The surface this nanobody covers is mostly helical, with a patch of aromatic side chains bordered by basic residues and a neighbouring stretch rich in acids. It belongs to a DUF4296 domain-containing protein from Cytophagales.

Target sequence: MKKTISLFAMLLISIFYCYQTSYAQQANGISAEQKAKVKAQIAEDIAKLSLNDGQKKSYKDITIKYVKQFQGLKNSSSGRFAKYRKFKSIISAKNKEMKKVLSKPQYQIYLDTQEKRIEEMKSRQ

Starting nanobody: QVQLVESGGGLVQAEGSLRLSCLVSGDGAFDGFLGWYRQAPGKQREFVARIFDDDSINYADSVRGRFTISKDNSKKTLYLQMGSLQPEDTAVYYCRLIFFGIYWGQGTQVTVSS

This is the structural model for those sequences.
Amino acid sequence: MKKTISLFAMLLISIFYCYQTSYAQQANGISAEQKAKVKAQIAEDIAKLSLNDGQKKSYKDITIKYVKQFQGLKNSSSGRFAKYRKFKSIISAKNKEMKKVLSKPQYQIYLDTQEKRIEEMKSRQ
Amino acid sequence: QVQLVESGGGLVQAEGSLRLSCLVSGDGAFDGFLGWYRQAPGKQREFVARIFDDDSINYADSVRGRFTISKDNSKKTLYLQMGSLQPEDTAVYYCRLIFFGIYWGQGTQVTVSS
Repeated sequence: MKKTISLFAMLLISIFYCYQTSYAQQANGISAEQKAKVKAQIAEDIAKLSLNDGQKKSYKDITIKYVKQFQGLKNSSSGRFAKYRKFKSIISAKNKEMKKVLSKPQYQIYLDTQEKRIEEMKSRQ
Repeated sequence: QVQLVESGGGLVQAEGSLRLSCLVSGDGAFDGFLGWYRQAPGKQREFVARIFDDDSINYADSVRGRFTISKDNSKKTLYLQMGSLQPEDTAVYYCRLIFFGIYWGQGTQVTVSS
């Protein structure tokens, strides 16, 4: 019997552009479409930031860690102000970790890119 | 209700200084993503500076080293200290907030004479 996951699915999961199916994803994490979008975002960022091999692993690990946190926030039953405050907190935590991995010029590009993605997300709402 | 009110613009000679202010009204709105933008005549609106909760700051290359963004949480006010002003800095300066939507102030004119 097919699950009804697709009936409830929102297909985007990236921190700025993702939706997720709410019910079946809890056991498996991120859907294949969502994984592809996150992978594409990481590849774009590696190129844009000119990351070296040592930075690539840390960047990927941090990005995936915080995608999972945004996913958990999206699924919570919290009110919209509480969700907004937590969203801000997650962004701040991610920035602090990235600052440790990226050079100053890279970090400036990272901040600009992230803000543009947040602005794009809000412009669709 | 969210409201952004810019002030501090005016006419200044080249190499002069101005401090812009943006008062942010609305429950929880000052906790949003705050920044400064500007629009010169005949040009598209462009990014100037933004500030994050972790004190990370991002400047456009054209203003880096000359402008300083800051905020005062108690006054719910965002600032832009502009130094070493040049005629190319002439523009309407806007405060922008990303909260539950994207909000803009009405702008304040800055004119730098040569």

All structures here are computed, and each effect on binding is a prediction drawn from a model's rating of the interface, not a measurement. Residues are numbered sequentially along each chain, not by an antibody scheme. Every substitution is made in the binder, and each variant is compared with its parent, the best design up to that point.

## Variant 1

The substitutions are G to D at position 28 (CDR1), F to L at position 52 (CDR2) and F to Y at position 100 (CDR3). G28 has no stable partner, F52 rests on target L111 and E115, and F100 lies against target R80, F81 and Y84.

The result is a large predicted loss. The binder cannot be placed reliably, so no contacts point to a culprit.

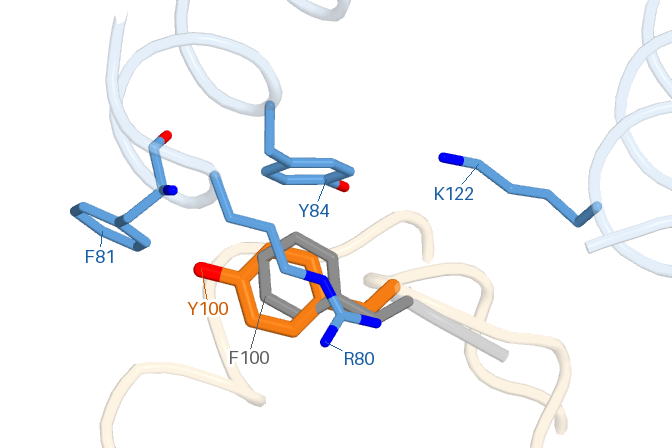
F to Y at position 100 near target R80, F81 and Y84, with the old side chain gray, the new one orange and target residues blue. In every panel, a dashed line is a polar contact in that particular model; the discussion ignores those that don't recur across predictions.

## Variant 2

F to Y at position 100 comes alone, adding a hydroxyl to the ring that meets target R80, F81 and Y84.

This variant is inferior by the score. Y100 keeps those neighbours, but binder N58 loses its hydrogen bond to target Q108, and binder S56 no longer lies against target Y107 and L111. The hydroxyl may disturb how the whole binder sits.

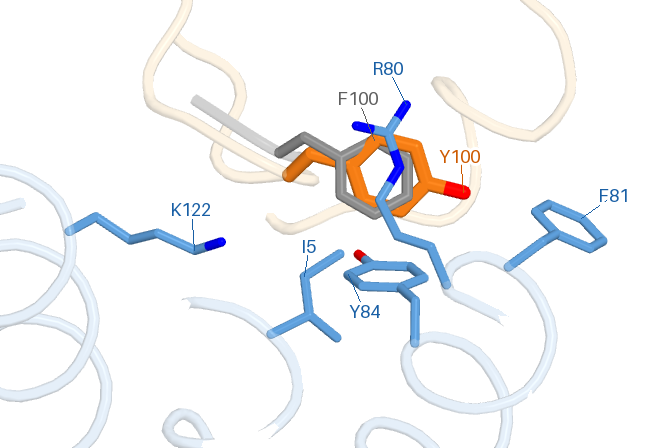
F to Y at position 100, with target R80, F81, Y84 and K122.

## Variant 3

D to N at position 31 (CDR1) and R to K at position 96 (CDR3) join F to Y at position 100. D31 has a backbone hydrogen bond with target K88, R96 pairs with target E115, and F100 covers target R80, F81 and Y84.

A large predicted loss follows. K96 forms salt bridges with target E115 and E119, but N31 and Y100 only graze the target. Lost packing on the aromatic patch is a plausible cause.

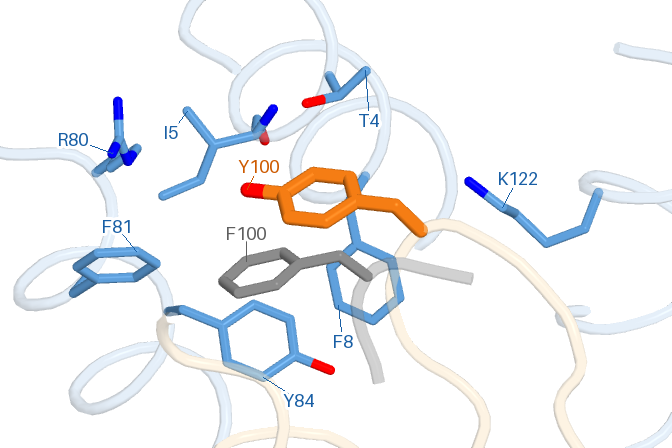
F to Y at position 100, with target F8, R80, F81, Y84 and K122.

## Variant 4

This variant combines G to D at position 28, D to N at position 31 and R to K at position 96. G28 makes no lasting contact, D31 has its backbone bond with target K88, and R96 pairs with target E115.

It is superior by the score and becomes the parent. D28 lies against target F81 and forms a salt bridge with target R85. N31 keeps the backbone bond and also touches R85, while K96 pairs with target E119. Better charge matching probably helps, though the substitutions cannot be separated here.

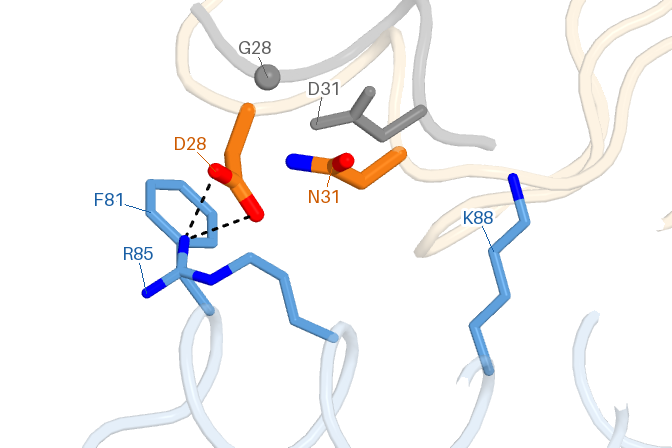
D to N at position 31 and G to D at position 28, with target F81, R85 and K88.

## Variant 5

F to L at position 52 and Y to F at position 59, both in CDR2, accompany F to Y at position 100. F52 contacts target I91, L111, Q114 and E115, Y59 brushes target Q108, and F100 covers target R80, F81 and Y84.

The predicted loss is large. L52 retains only L111, F59 stays peripheral, and Y100 hydrogen bonds to the backbone of F81. Binder D28 loses its salt bridge. Tyrosine is a suspect, given variant 2.

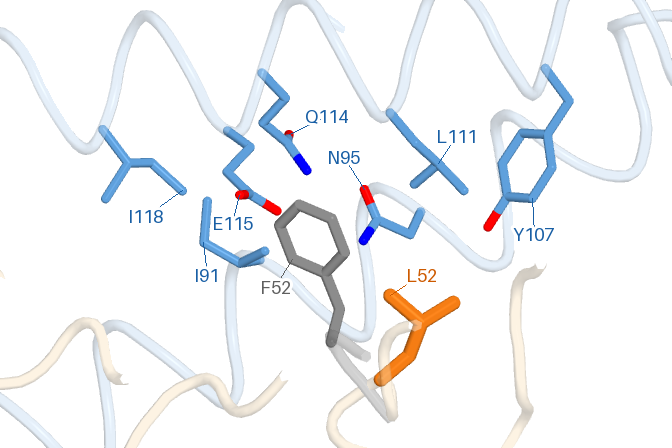
F to L at position 52, with target I91, L111, Q114 and E115.

## Variant 6

Two reversions, D to G at position 28 and N to D at position 31, come with F to L at position 100. D28 touches target F81 and R85, N31 meets target R85 and K88, and F100 rests on target R80, F81 and Y84.

By the score, the variant is inferior. L100 keeps the same partners, but neither G28 nor D31 reaches R85. That may explain the loss, although the smaller leucine could contribute.

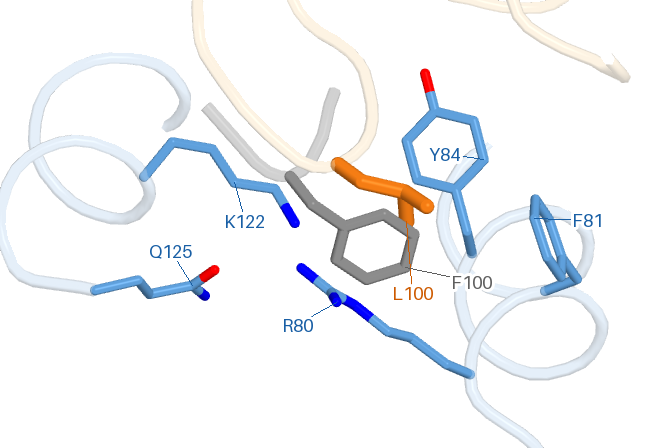
F to L at position 100, with target R80, F81 and Y84.

## Variant 7

The substitutions are F to M at position 52 and, in CDR3, I to N at position 98 and F to H at position 99. F52 meets target I91, L111, Q114 and E115. I98 lies along target E115, E119 and K122 and has a backbone hydrogen bond with target Y84, while F99 contacts target F81 and Y84.

Together they bring a large predicted loss, with no dependable binding geometry. Making two hydrophobic CDR3 residues polar may remove important packing.

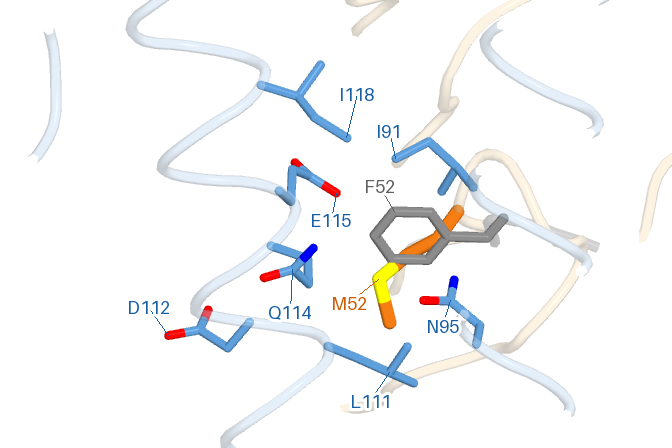
F to M at position 52, overlaid on the parent's pose, with target I91, L111, Q114 and E115.

## Variant 8

F to Y at position 100 is now made alone in the parent from variant 4, where F100 sits against target R80, F81 and Y84.

The variant is far inferior by the score. Y100 keeps these contacts and adds a hydrogen bond to the backbone of F81, while binder N31 leaves target R85. The new bond may not repay the cost of stripping water from the hydroxyl, but the contacts hardly explain so large a drop.

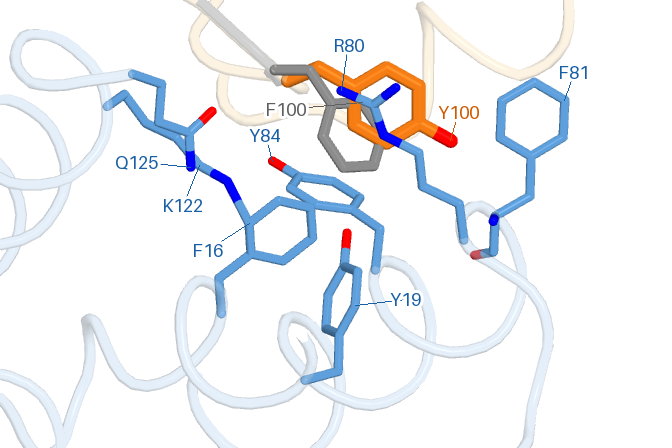
F to Y at position 100, with target F16, Y19, R80, F81 and Y84.

## Variant 9

F to I at position 30 (CDR1) joins F to L at position 52 and Y to F at position 59. F30 and Y59 only skim target K88 and Q108, respectively, whereas F52 lies against target I91, L111, Q114 and E115.

This is a predicted gain, and all three substitutions pass into the new parent. L52 settles against target I91 and S92 and makes a backbone hydrogen bond with target K88. Binder S56 also bonds to S92. Since I30 and F59 make little or no contact, the repositioned CDR2 is the likeliest source.

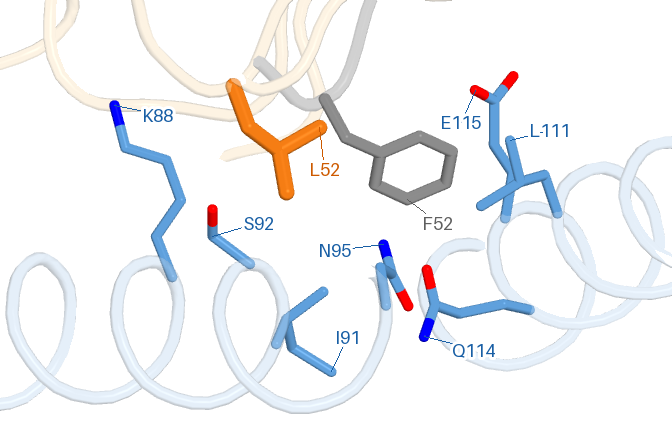
F to L at position 52, with target K88, I91, S92 and L111.

## Variant 10

The new parent receives F to Y at position 100. Its F100 still covers target R80, F81 and Y84.

A large predicted loss results. Y100 keeps those partners and adds target L7 and a backbone hydrogen bond with target K122, but binder D27, N31 and F33 lose packing on target F81, R85 and K88, respectively. Accommodating tyrosine appears to cost contacts elsewhere.

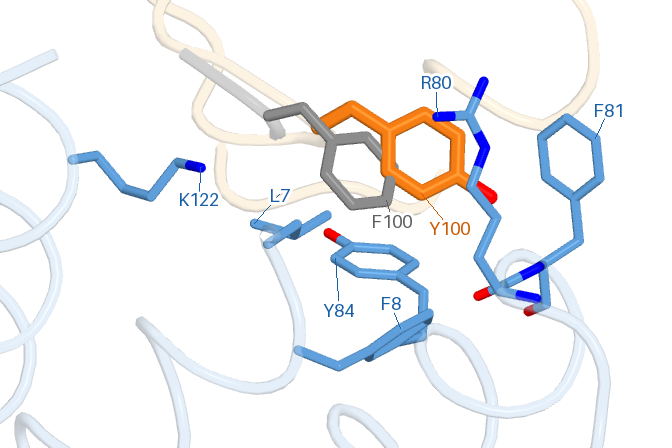
F to Y at position 100, with target L7, R80, F81, Y84 and K122.

## Variant 11

G to D at position 32 changes a CDR1 residue that lightly touches target Y84 and K88.

The score ranks it far inferior, and its placement is uncertain. Despite the nearby lysine, there may be no room for an aspartate, or the loop may need glycine's backbone freedom.

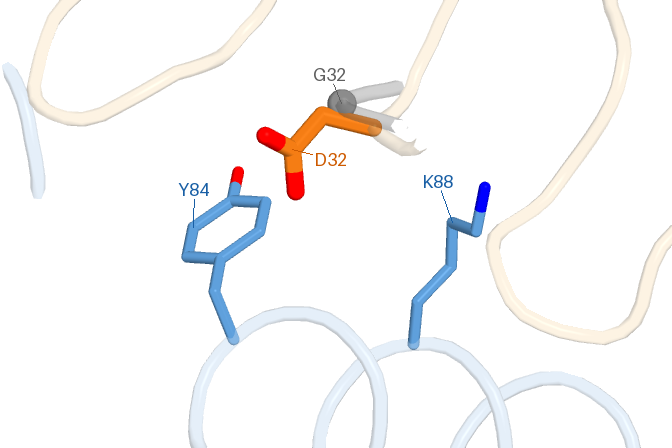
G to D at position 32, overlaid on the parent's pose, with target Y84 and K88.

## Variant 12

This variant carries F to Y at position 59, F to G at position 99 and F to L at position 100. F59 grazes target Q108. F99 and F100 share target F81 and Y84, and F100 also reaches target R80.

The outcome is a large predicted loss. Y59 and L100 keep their predecessors' neighbours, but G99 makes scant contact, the binder shifts, and CDR1 loses packing. Removal of the ring at 99 is a likely contributor, though it is not isolated.

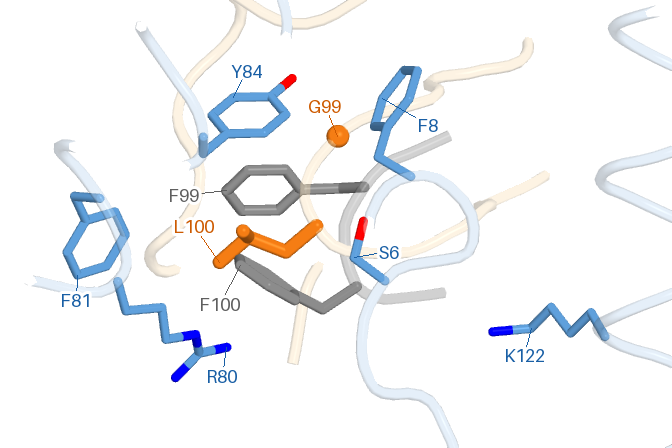
F to L at position 100 and F to G at position 99, with target R80, F81 and Y84.

## Variant 13

L to F at position 52 restores the original residue. L52 touches target I91 and S92 and has a backbone bond with target K88.

The reversion is inferior by the score. F52 keeps I91 but returns to target L111 and E115, and binder S56 loses its bond to S92. This isolates a benefit of leucine in this parent, perhaps because it lets CDR2 approach K88 and S92.

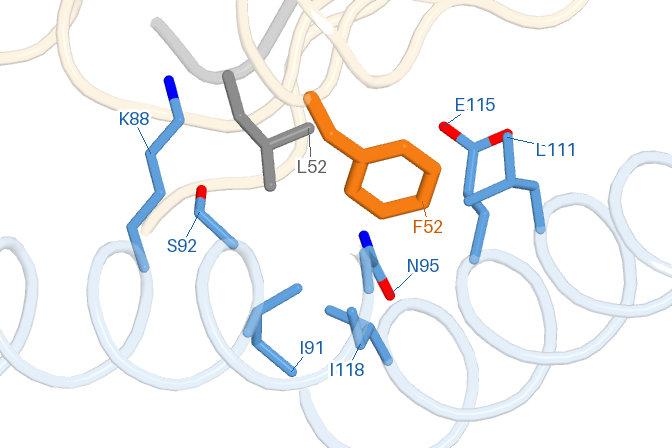
L to F at position 52, with target K88, I91, S92, L111 and E115.

## Variant 14

D to N at position 28 swaps an acid for an amide of similar size. D28 contacts target F81 and forms a salt bridge with target R85.

The substitution gives a predicted loss. N28 stays against F81 but no longer engages R85, which suggests that the negative charge matters.

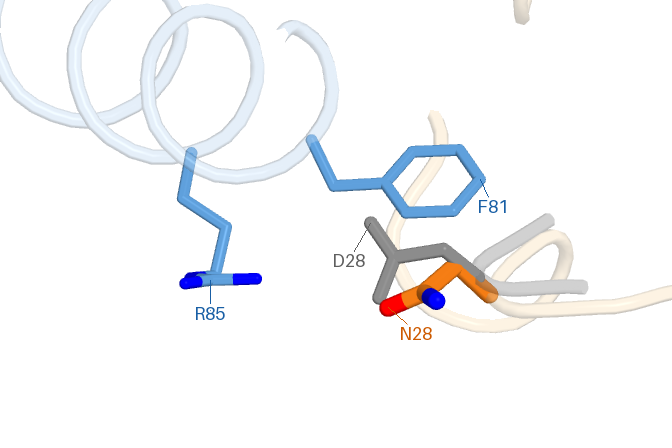
D to N at position 28, with target F81 and R85.

## Variant 15

Here D to I at position 28 comes with F to S at position 59 and I to Q at position 102 (CDR3). D28 engages target F81 and R85, F59 brushes target Q108, and I102 lies along target E119, K122 and S123.

The combination is inferior by the score. I28 finds no stable partner, S59 remains marginal, and Q102 touches only E119. Losing the R85 salt bridge is a likely reason, as in variant 14.

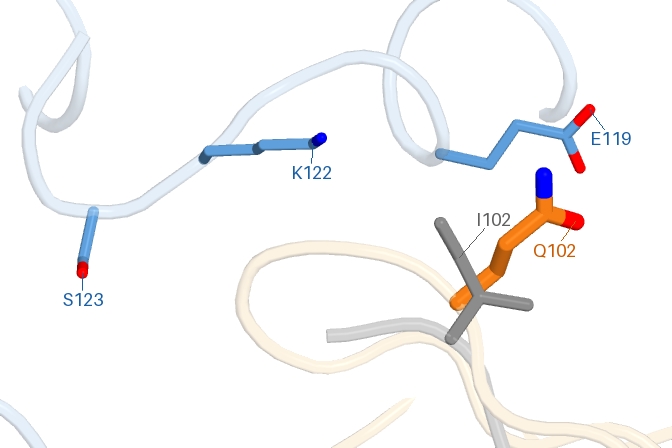
I to Q at position 102, with target E119, K122 and S123.

## Variant 16

I to W at position 102 puts an aromatic side chain where isoleucine meets target E119, K122 and S123.

The predicted loss is large, and no trustworthy arrangement of the complex emerges. Tryptophan may be too bulky for this polar edge.

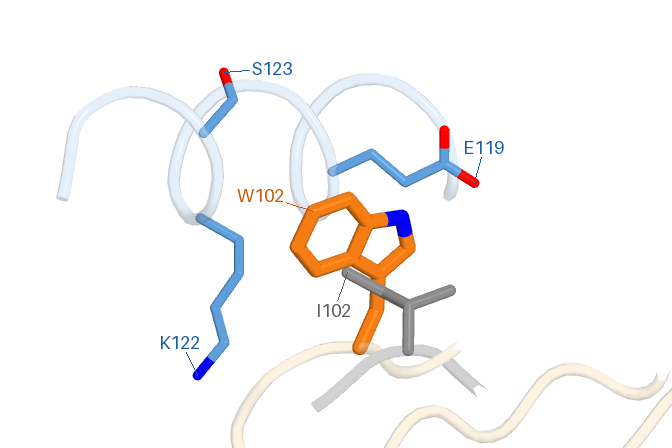
I to W at position 102, overlaid on the parent's pose, with target E119, K122 and S123.

## Variant 17

D to E at position 27 lengthens an acidic CDR1 side chain that rests on target F81.

The score is essentially unchanged, and the parent keeps D27. E27 makes the same contact, so the exact length seems unimportant.

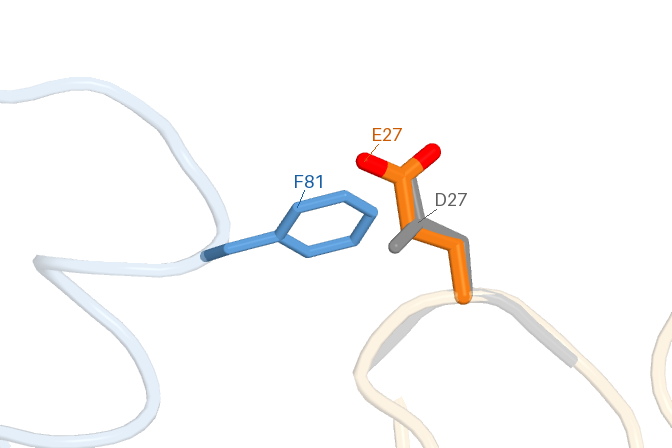
D to E at position 27, with target F81.

## Variant 18

I to Q at position 102 is made alone, replacing the isoleucine beside target E119, K122 and S123.

It yields a predicted gain and is kept. Q102 only grazes E119, while binder I98 trades target K122 for target I118. A polar side chain may suit this charged edge and let I98 find a more hydrophobic partner. The loss in variant 15 therefore probably comes from the accompanying substitutions.

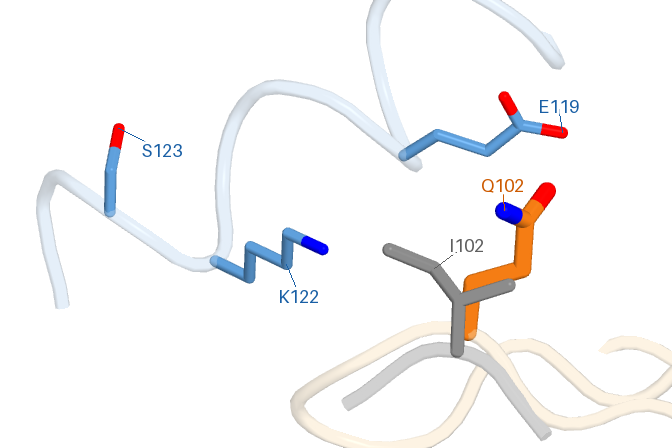
I to Q at position 102, beside target E119, K122 and S123.

## What the predictions favor

Variant 18 is the best design overall: QVQLVESGGGLVQAEGSLRLSCLVSGDDAINGFLGWYRQAPGKQREFVARILDDDSINFADSVRGRFTISKDNSKKTLYLQMGSLQPEDTAVYYCKLIFFGQYWGQGTQVTVSS

It is far superior to the start by the score, and its interface is modelled with confidence. Its new residues are D28, I30, N31, L52, F59, K96 and Q102.

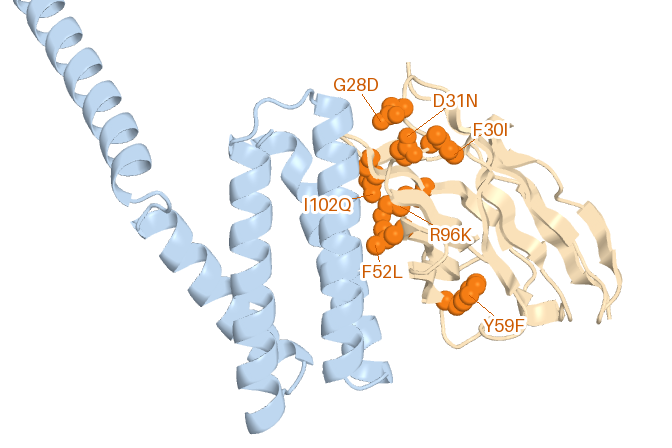
The whole final complex, with the target pale blue, the binder pale orange and side chains that differ from the start as orange spheres.

The predictions favor a hydrophobic centre. Binder F99 and F100 cover target F81 and Y84, binder F33 sits among target Y84, F87, K88, I91 and I118, and binder I98 also reaches I118. At binder position 52, leucine beside target I91 and S92 is preferred to phenylalanine.

Around this centre, they favor complementary charges. The clearest case is aspartate at binder position 28, facing target R85. On the acidic side, binder R50 pairs with target D112 and E115, and binder K96 with target E115 and E119, though neither is tested alone. Position 102 does better with polar glutamine than with isoleucine, and position 27 accepts either acid.

The predictions argue against tyrosine at binder position 100, even when it adds a hydrogen bond, and against aspartate in place of G32, tryptophan at 102 and a neutral residue at 28. With less certainty, because the evidence comes from combined substitutions, they also discourage making binder positions 98 to 100 smaller or more polar.